# Side-Chain Chemistry at a Nanobody Interface with a TusA-Related Sulfurtransferase

The target was a TusA-related sulfurtransferase from *Ferrimonas*, and the binder was a nanobody. The site was chemically mixed. Strands offered greasy isoleucine, leucine and valine side chains, but threonines, glutamines and glutamates lay among them, with an arginine and a tyrosine on nearby loops. A binder had to cover the greasy patches without leaving the polar and charged groups poorly matched.

Every structure and every outcome below was computed by a prediction model; nothing was tested in an assay. Residues are numbered sequentially along each chain shown.

Target sequence: MGPAIQTVDLRQERCPLAFVKAKLAIRDRDPGQALAILISDPGTRRDVPRWLQKVGIEYELTQQDDKHWVVILYAQ

Starting nanobody: EVQLVESGGGVVQPGGSLRLSCVASRITYPLLLMAWYRQTPGNQRDWLATITRLGRTSYADSVKGRFTVSRDNAKNTVYLQMNSLRPEDTALYYCRDAVEDYWGQGTLVTVSS

The two are predicted to dock like this:
């Protein structure tokens, strides 16, 4: 079995593409694996959690450093 | 760059327990998503357990109920408590930082009569 964790690095992406890529990664994820999305875009950092709350997907948002954040979705 | 060092491996009888530690050094950011894997010769590394910074955990079916992952953020350390060990748990055990994809060198666990 492959790794139980997927990592998608969007730290080099900017709005609006960063947000689109984050939503696609969430839509296309393997539900048996945790997903980590790395984000630098301030708009995406704000909008991905808002969207996840609206659609009822559990997540964890943590700041990696001054300019980077990680959104974690749990394995189902 | 982050350095992960596992310890606590050794030889134990079936039914025994071991506690593995993974200490992270050279950290420039907090440990956000940490995991344990194990590997037997000739096979791929098998995922065992995951822990997030907020303490949410998940486990592979093969170890659920027997292994517990935990963390001490003040010490930059992740633990794997292994109970009810079986000969099939004999393997090299690895700690992984899944966000940046760093791996430790592994610690050997041998379960034998």
């Amino acid at each position: 079995m492959g790794p139980a964790i997927q990592t998608v690095d969007l730290r080099q992406e900017r709005c609006p593409l960063a947000f689109v890529k984050a939503k696609l990664a969430i839509r296309d994820r393997d539900p048996g694996q945790a997903l980590a999305i790395l984000i630098s875009d301030p708009g995406t950092r704000r909008d991905v959690p808002r969207w996840l709350q609206k659609v009822g997907i559990e997540y964890e948002l943590t700041q990696q450093d001054d300019k980077h954040w990680v959104v974690i979705l749990y394995a189902q | 760059e982050v350095q992960l060092v596992e310890s606590g491996g050794g030889v134990v009888q079936p039914g025994g327990s071991l506690r593995l530690s993974c200490v992270a050094s050279r950290i420039t950011y907090p440990l956000l998503l940490m995991a344990w894997y194990r590997q037997t010769p000739g096979n791929q590394r098998d995922w065992l357990a995951t822990i997030t910074r907020l303490g949410r955990t998940s486990y592979a079916d093969s170890v659920k109920g027997r292994f517990t992952v935990s963390r001490d953020n003040a010490k930059n350390t992740v633990y794997l408590q292994m109970n009810s060990l079986r000969p099939e748990d004999t393997a090299l055990y690895y700690c992984r930082d899944a966000v940046e994809d760093y791996w430790g060198q592994g610690t050997l666990v041998t379960v034998s009569s």

In the starting model, all three binding loops (CDRs) took part. In CDR1, the binder's Leu32 lay against target Thr62, Gln64 and Val70, and its Leu33 against Ile72. In CDR2, Thr52 and Leu54 met Glu60, while Arg56 sat near Glu58 and Tyr74. In CDR3, Ala98 and Val99 covered Ile5, Leu38 and Val70, and Glu100 paired with Arg11. Each design below was compared with the template, meaning the best design so far.

## CDR2 beside Glu58, Glu60 and Tyr74

The first design carried R56H, in CDR2. It scored above the starting nanobody and became the template. Arg56 had formed a salt bridge with the target's Glu58 and lain against Tyr74; His56 kept only the Tyr74 contact. Losing a salt bridge would not by itself suggest a gain. One possible reason is that histidine's aromatic ring suited the tyrosine better, though the contacts do not prove it.

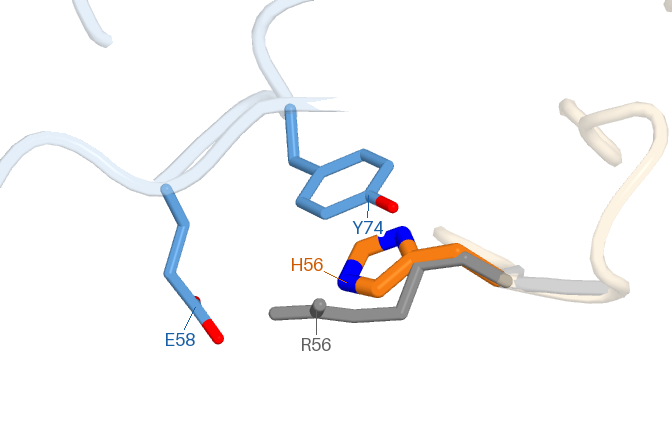
Close-up of R56H with target residues Glu58 and Tyr74; the old side chain is gray, the new one orange and the target's residues blue. Throughout, dashed lines are the polar contacts of just the one model drawn; a bond that most other predictions lack is treated as absent in the text.

The next design changed the same position again, with H56I. It scored below the template, which stayed as it was. Ile56 still rested against Tyr74, so the contact survived while the ring and its polar nitrogens were gone. That loss of aromatic and polar character may explain the weaker prediction.

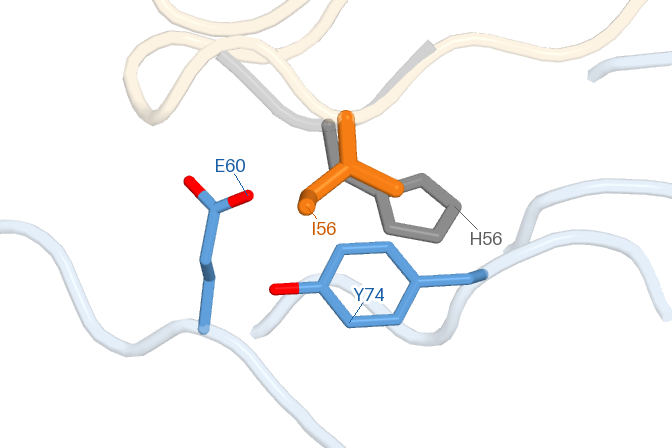
Close-up of H56I with target residues Glu60 and Tyr74.

T52S then trimmed one methyl group from CDR2. The modelled interaction became much weaker, and the replacement was not kept. Thr52 had hydrogen-bonded to the target's Glu60 and touched Tyr74. Ser52 kept the hydrogen bond but lost the Tyr74 contact, and the binder's Leu33 also lost its contact with Ile5. The missing methyl is a plausible cause, although so large a drop seems more than one small contact would explain.

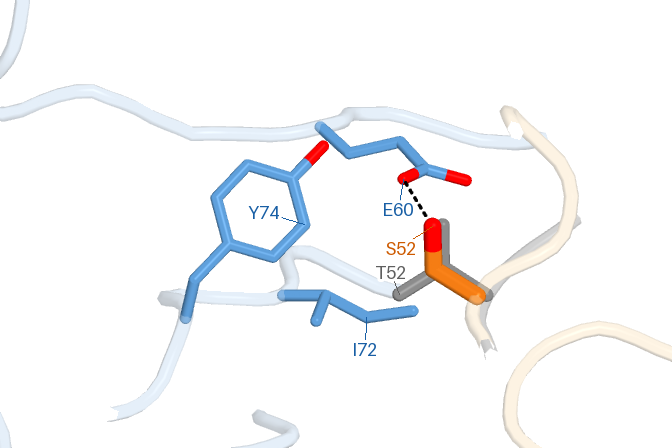
Close-up of T52S with target residues Glu60, Ile72 and Tyr74.

## CDR1 and CDR2 across Glu60, Thr62 and Ile72

L32I exchanged one greasy CDR1 side chain for another of the same size. The design was predicted to bind far more tightly than the template and replaced it. Ile32 met the same three target residues as Leu32 had: Thr62, Gln64 and Val70. Elsewhere, the binder's Thr52 gained a contact with Ile72, while Leu33 no longer reached Ile5. Isoleucine branches closer to the backbone than leucine does, and that shape may have suited the site, but the contact list alone does not account for the size of the gain.

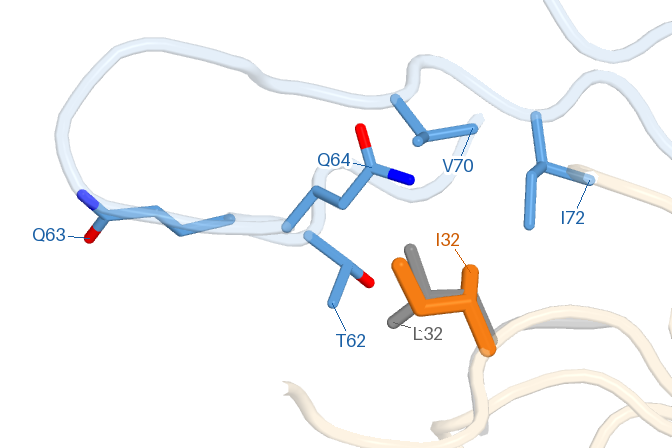
Close-up of L32I with target residues Thr62, Gln63, Gln64, Val70 and Ile72.

L54R put a long, positively charged side chain in CDR2, near the target's Glu60. Its score was level with the template's, so the template was retained. Both Leu54 and Arg54 hydrogen-bonded to Glu60 through the backbone and lay against that residue. No salt bridge appeared in the model, which may be why the added charge brought no predicted benefit.

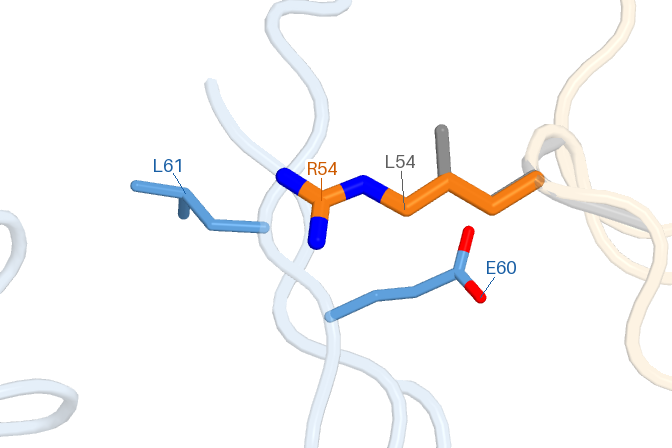
Close-up of L54R with target residues Glu60 and Leu61.

With T52H, the small CDR2 threonine became a larger, aromatic histidine. This design scored far below the template and was set aside. His52 preserved the hydrogen bond to Glu60 and the contact with Tyr74, but lost the one with Ile72. Neighbors moved too: the binder's Arg53 lost its backbone hydrogen bond to Glu60 and its contact with Thr62, and Trp47 shifted from Ala4 to Gly2 and Pro3. The extra bulk probably disturbed the fit around it.

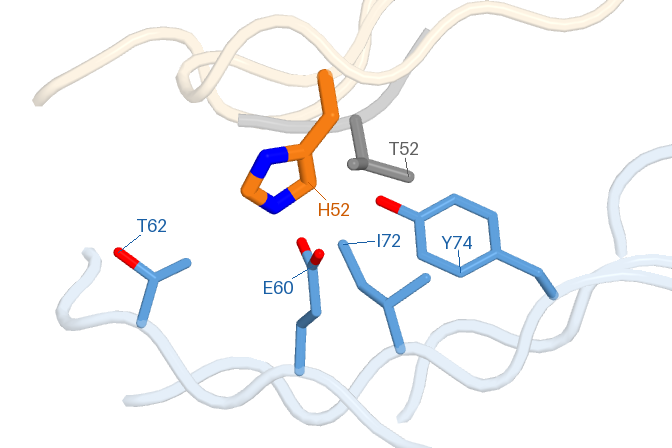
Close-up of T52H with target residues Glu60, Thr62, Ile72 and Tyr74.

I32V shortened the CDR1 isoleucine by one carbon. The predicted strength was essentially unchanged, and Ile32 stayed in the template. Val32 kept the contacts with Thr62, Gln64 and Val70 and added Ile72. The binder's Tyr29 gained contacts with Gln63 and Asp65 and a hydrogen bond to Asp66, while Val99 lost Val70. Valine shares isoleucine's branching close to the backbone, which may be why it was tolerated.

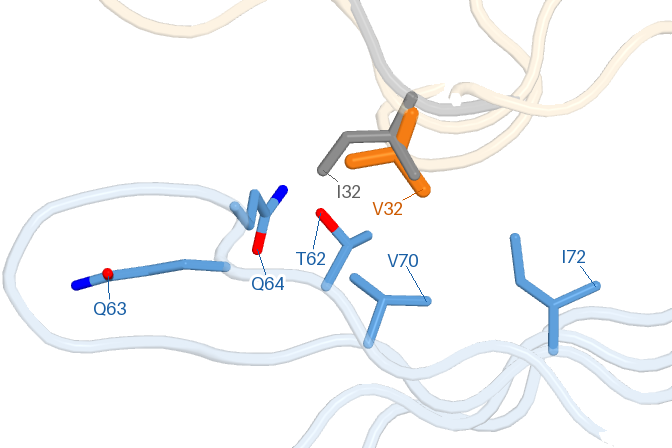
Close-up of I32V with target residues Thr62, Gln63, Gln64, Val70 and Ile72.

P30L replaced a rigid proline in CDR1 with a flexible, greasy leucine. The modelled interaction got stronger, and this design became the new template. The position itself lay at the margin: Pro30 had only grazed Gln63 and Gln64, and Leu30 made similarly faint contact with those two and Thr62. Larger changes came elsewhere in the binder, where Leu33 regained Ile5 and His56 gained a hydrogen bond to Tyr74, while Tyr29 left Gln64. The gain may therefore have been indirect.

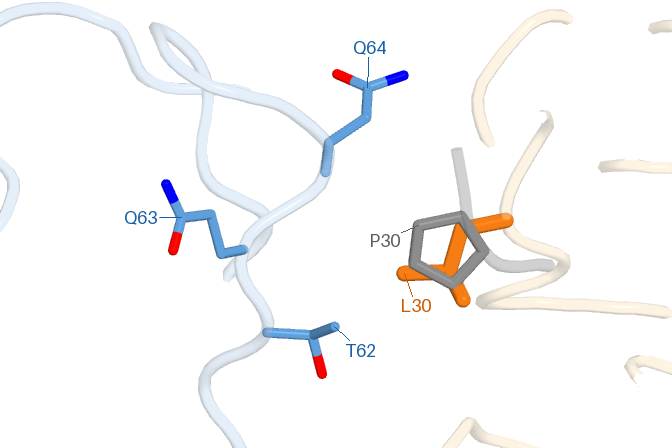
Close-up of P30L with target residues Thr62, Gln63 and Gln64.

T52I kept a branched side chain in CDR2 but removed its hydroxyl. It was predicted to bind far more weakly than the template, which remained in place. Ile52 held the contacts with Glu60, Ile72 and Tyr74, yet the side-chain hydrogen bond to Glu60 was gone. Arg53 also lost its backbone hydrogen bond to Glu60, Ile32 lost Val70 and Leu33 lost Ile72. The likely problem was a purely greasy group facing a charged glutamate.

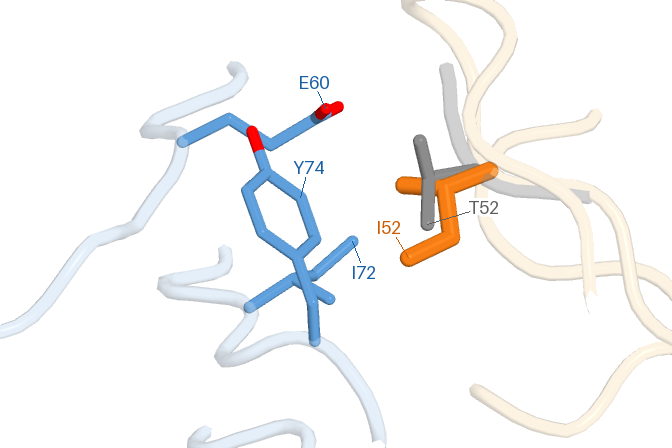
Close-up of T52I with target residues Glu60, Ile72 and Tyr74.

## CDR3 and CDR2 from Ile5 to Tyr74

A98Q put a longer, polar side chain at a small CDR3 position. The score fell far below the template's, and Ala98 was retained. Ala98 had touched the target's Ile5 and made a backbone hydrogen bond to Thr7; Gln98 kept the first and lost the second. New contacts to Gln64 from the binder's Tyr29 and Leu30 did not make up for this, and His56 lost its hydrogen bond to Tyr74. Glutamine's size and polarity were probably a poor match for Ile5.

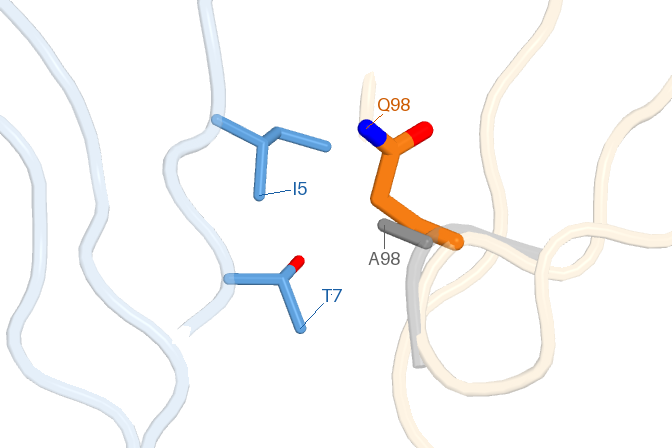
Close-up of A98Q with target residues Ile5 and Thr7.

R53E reversed the charge at a CDR2 position beside the target's Glu60. The design scored below the template and was not carried forward. The backbone hydrogen bond to Glu60 remained, and Glu53 gained a contact with Thr62. However, two negative side chains now lay close together, and their repulsion is the simplest explanation.

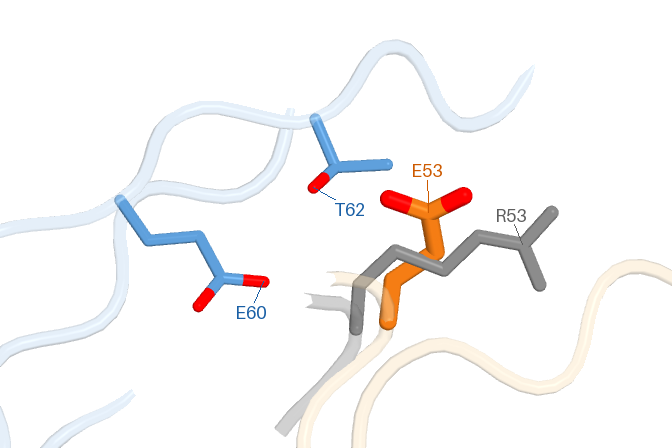
Close-up of R53E with target residues Glu60 and Thr62.

H56K restored a positive charge at position 56 in CDR2. It was predicted to bind more weakly, so His56 stayed. Lys56 still lay against the target's Tyr74 but lacked histidine's hydrogen bond to it, and no salt bridge with Glu58 appeared. The lost hydrogen bond may have contributed.

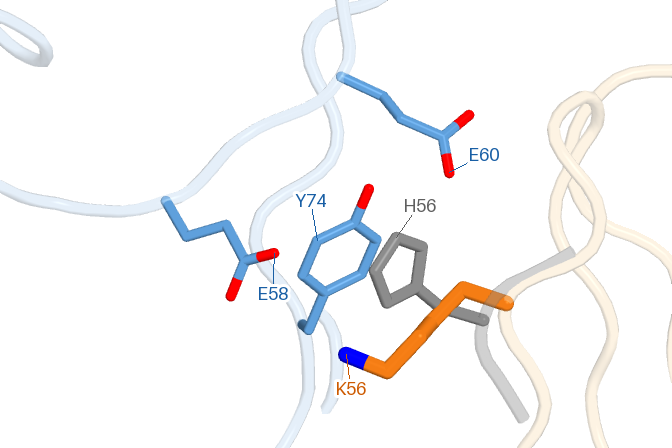
Close-up of H56K with target residues Glu58, Glu60 and Tyr74.

H56I was then tried a second time, now with Ile32 and Leu30 present in CDR1. This time it matched the template, which was left unchanged. Ile56 again kept the Tyr74 contact and lacked the hydrogen bond. The same replacement had scored lower in the earlier background, so its cost depended on the surrounding design; the contacts do not show why.

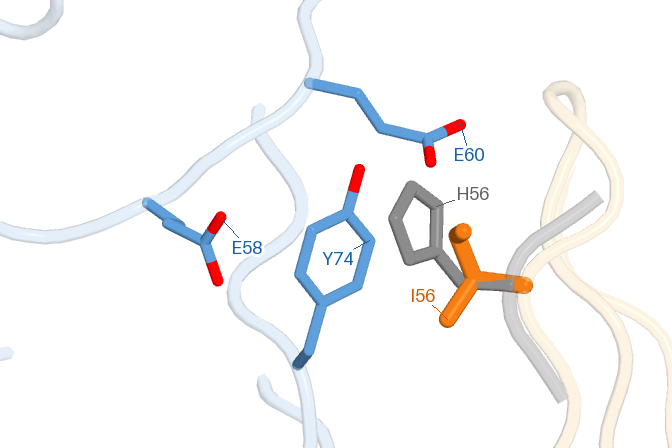
Close-up of H56I in the later template with target residues Glu58, Glu60 and Tyr74.

E100R reversed a charge in CDR3. The modelled interaction got weaker, and Glu100 was kept. Glu100 had formed a salt bridge with the target's Arg11 and a hydrogen bond to Gln64. Arg100 had neither, only grazing Gln64, and the binder's Thr52 lost its contact with Ile72. Placing a positive side chain where a negative one had paired with arginine probably explains the drop.

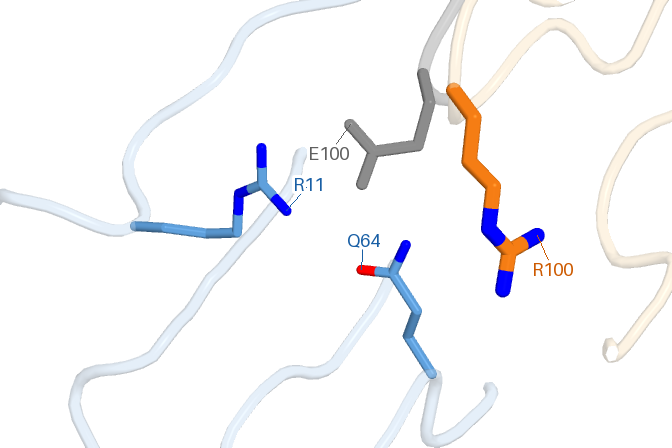
Close-up of E100R with target residues Arg11 and Gln64.

A98F tested a large aromatic group at the small CDR3 position. It too scored below the template, and alanine stayed. Phe98 kept the contact with Ile5 and the backbone hydrogen bond to Thr7, and even added Pro3. More contact did not bring a better prediction, perhaps because the ring was too bulky for this spot.

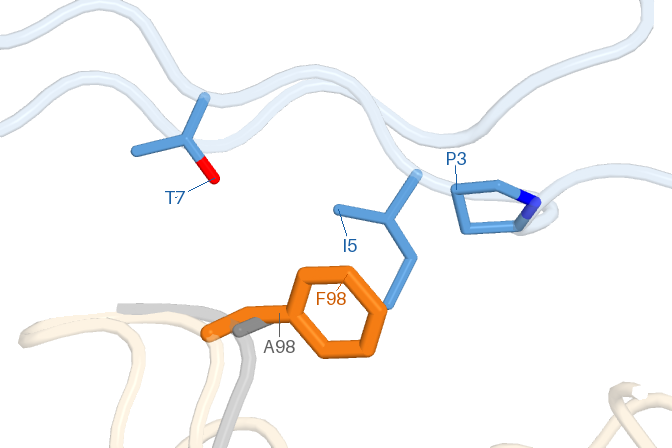
Close-up of A98F with target residues Pro3, Ile5 and Thr7.

V99L lengthened a greasy CDR3 side chain by one carbon. It scored about the same as the template, and Val99 was retained. Both residues covered the target's Leu38 and Val70, although the binder's Ile32 lost its own Val70 contact. Similar greasy character probably made the two nearly interchangeable.

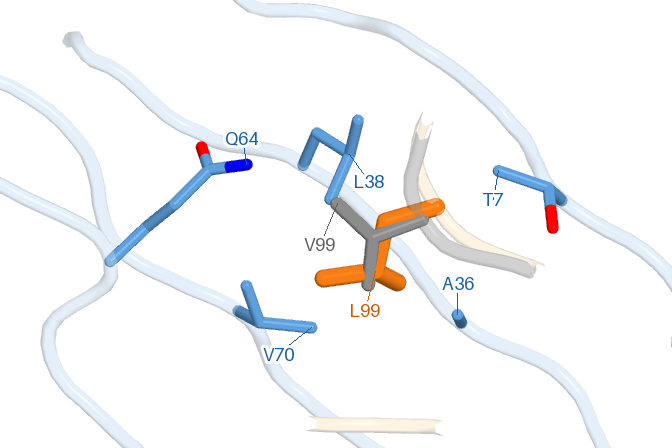
Close-up of V99L with target residues Thr7, Ala36, Leu38, Gln64 and Val70.

T50Y swapped a small CDR2 residue for a large aromatic one. There was no clear change in predicted strength, so Thr50 remained. Thr50 had touched only the target's Ile5; Tyr50 also reached Ala34 and Ala75 and hydrogen-bonded to the backbone of Ala75. Tyr29 and Leu30 gained contacts with Gln64 as well. Why these additions brought no benefit is not evident from the contacts.

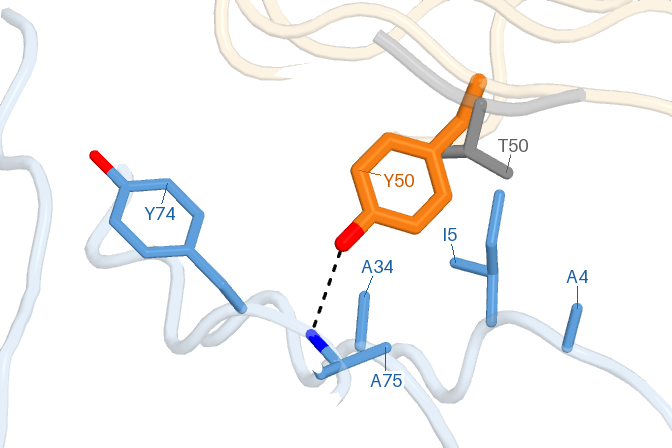
Close-up of T50Y with target residues Ala4, Ile5, Ala34, Tyr74 and Ala75.

The best design overall was the template that P30L had produced. It carried R56H, L32I and P30L together and was predicted to bind far more tightly than the starting nanobody.

Final nanobody: EVQLVESGGGVVQPGGSLRLSCVASRITYLLILMAWYRQTPGNQRDWLATITRLGHTSYADSVKGRFTVSRDNAKNTVYLQMNSLRPEDTALYYCRDAVEDYWGQGTLVTVSS

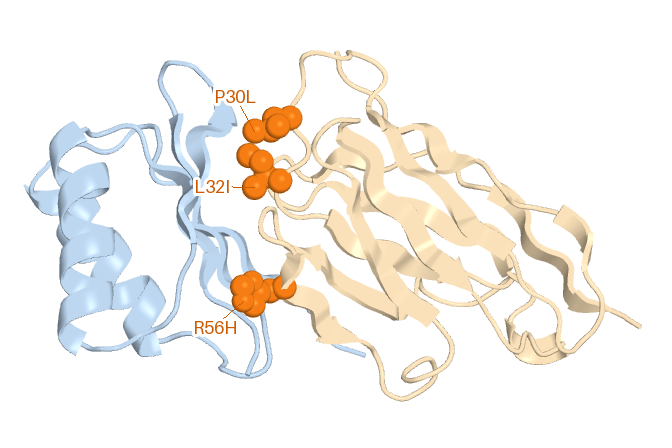
The whole final complex, with the target in pale blue, the binder in pale orange and the side chains that differ from the start as orange spheres.

## What this target wants from a binder

The predictions favor a binder that matches each small region of this site separately. Position 52 was the most demanding: beside Glu60, Ile72 and Tyr74, it favored threonine, which combines a hydroxyl with a methyl. Serine, histidine and isoleucine each fell far behind. Position 32 favored a greasy side chain branched near the backbone, with isoleucine and valine about equal and leucine well below isoleucine.

In CDR3, position 98 favored a small alanine against Ile5, and both larger residues cost predicted strength. Position 99 accepted valine or leucine over Leu38 and Val70. Position 100 favored a negative charge facing Arg11. Next to Glu60, a negative charge at position 53 is best avoided, while position 54 tolerated either leucine or arginine.

Position 56 favored histidine over arginine and lysine near Tyr74, despite Glu58 nearby; isoleucine's standing there depended on the rest of the design. Leucine outscored proline at position 30, perhaps through indirect effects. Finally, extra contacts were no guarantee of a better prediction, as the large aromatic residues at positions 98 and 50 showed.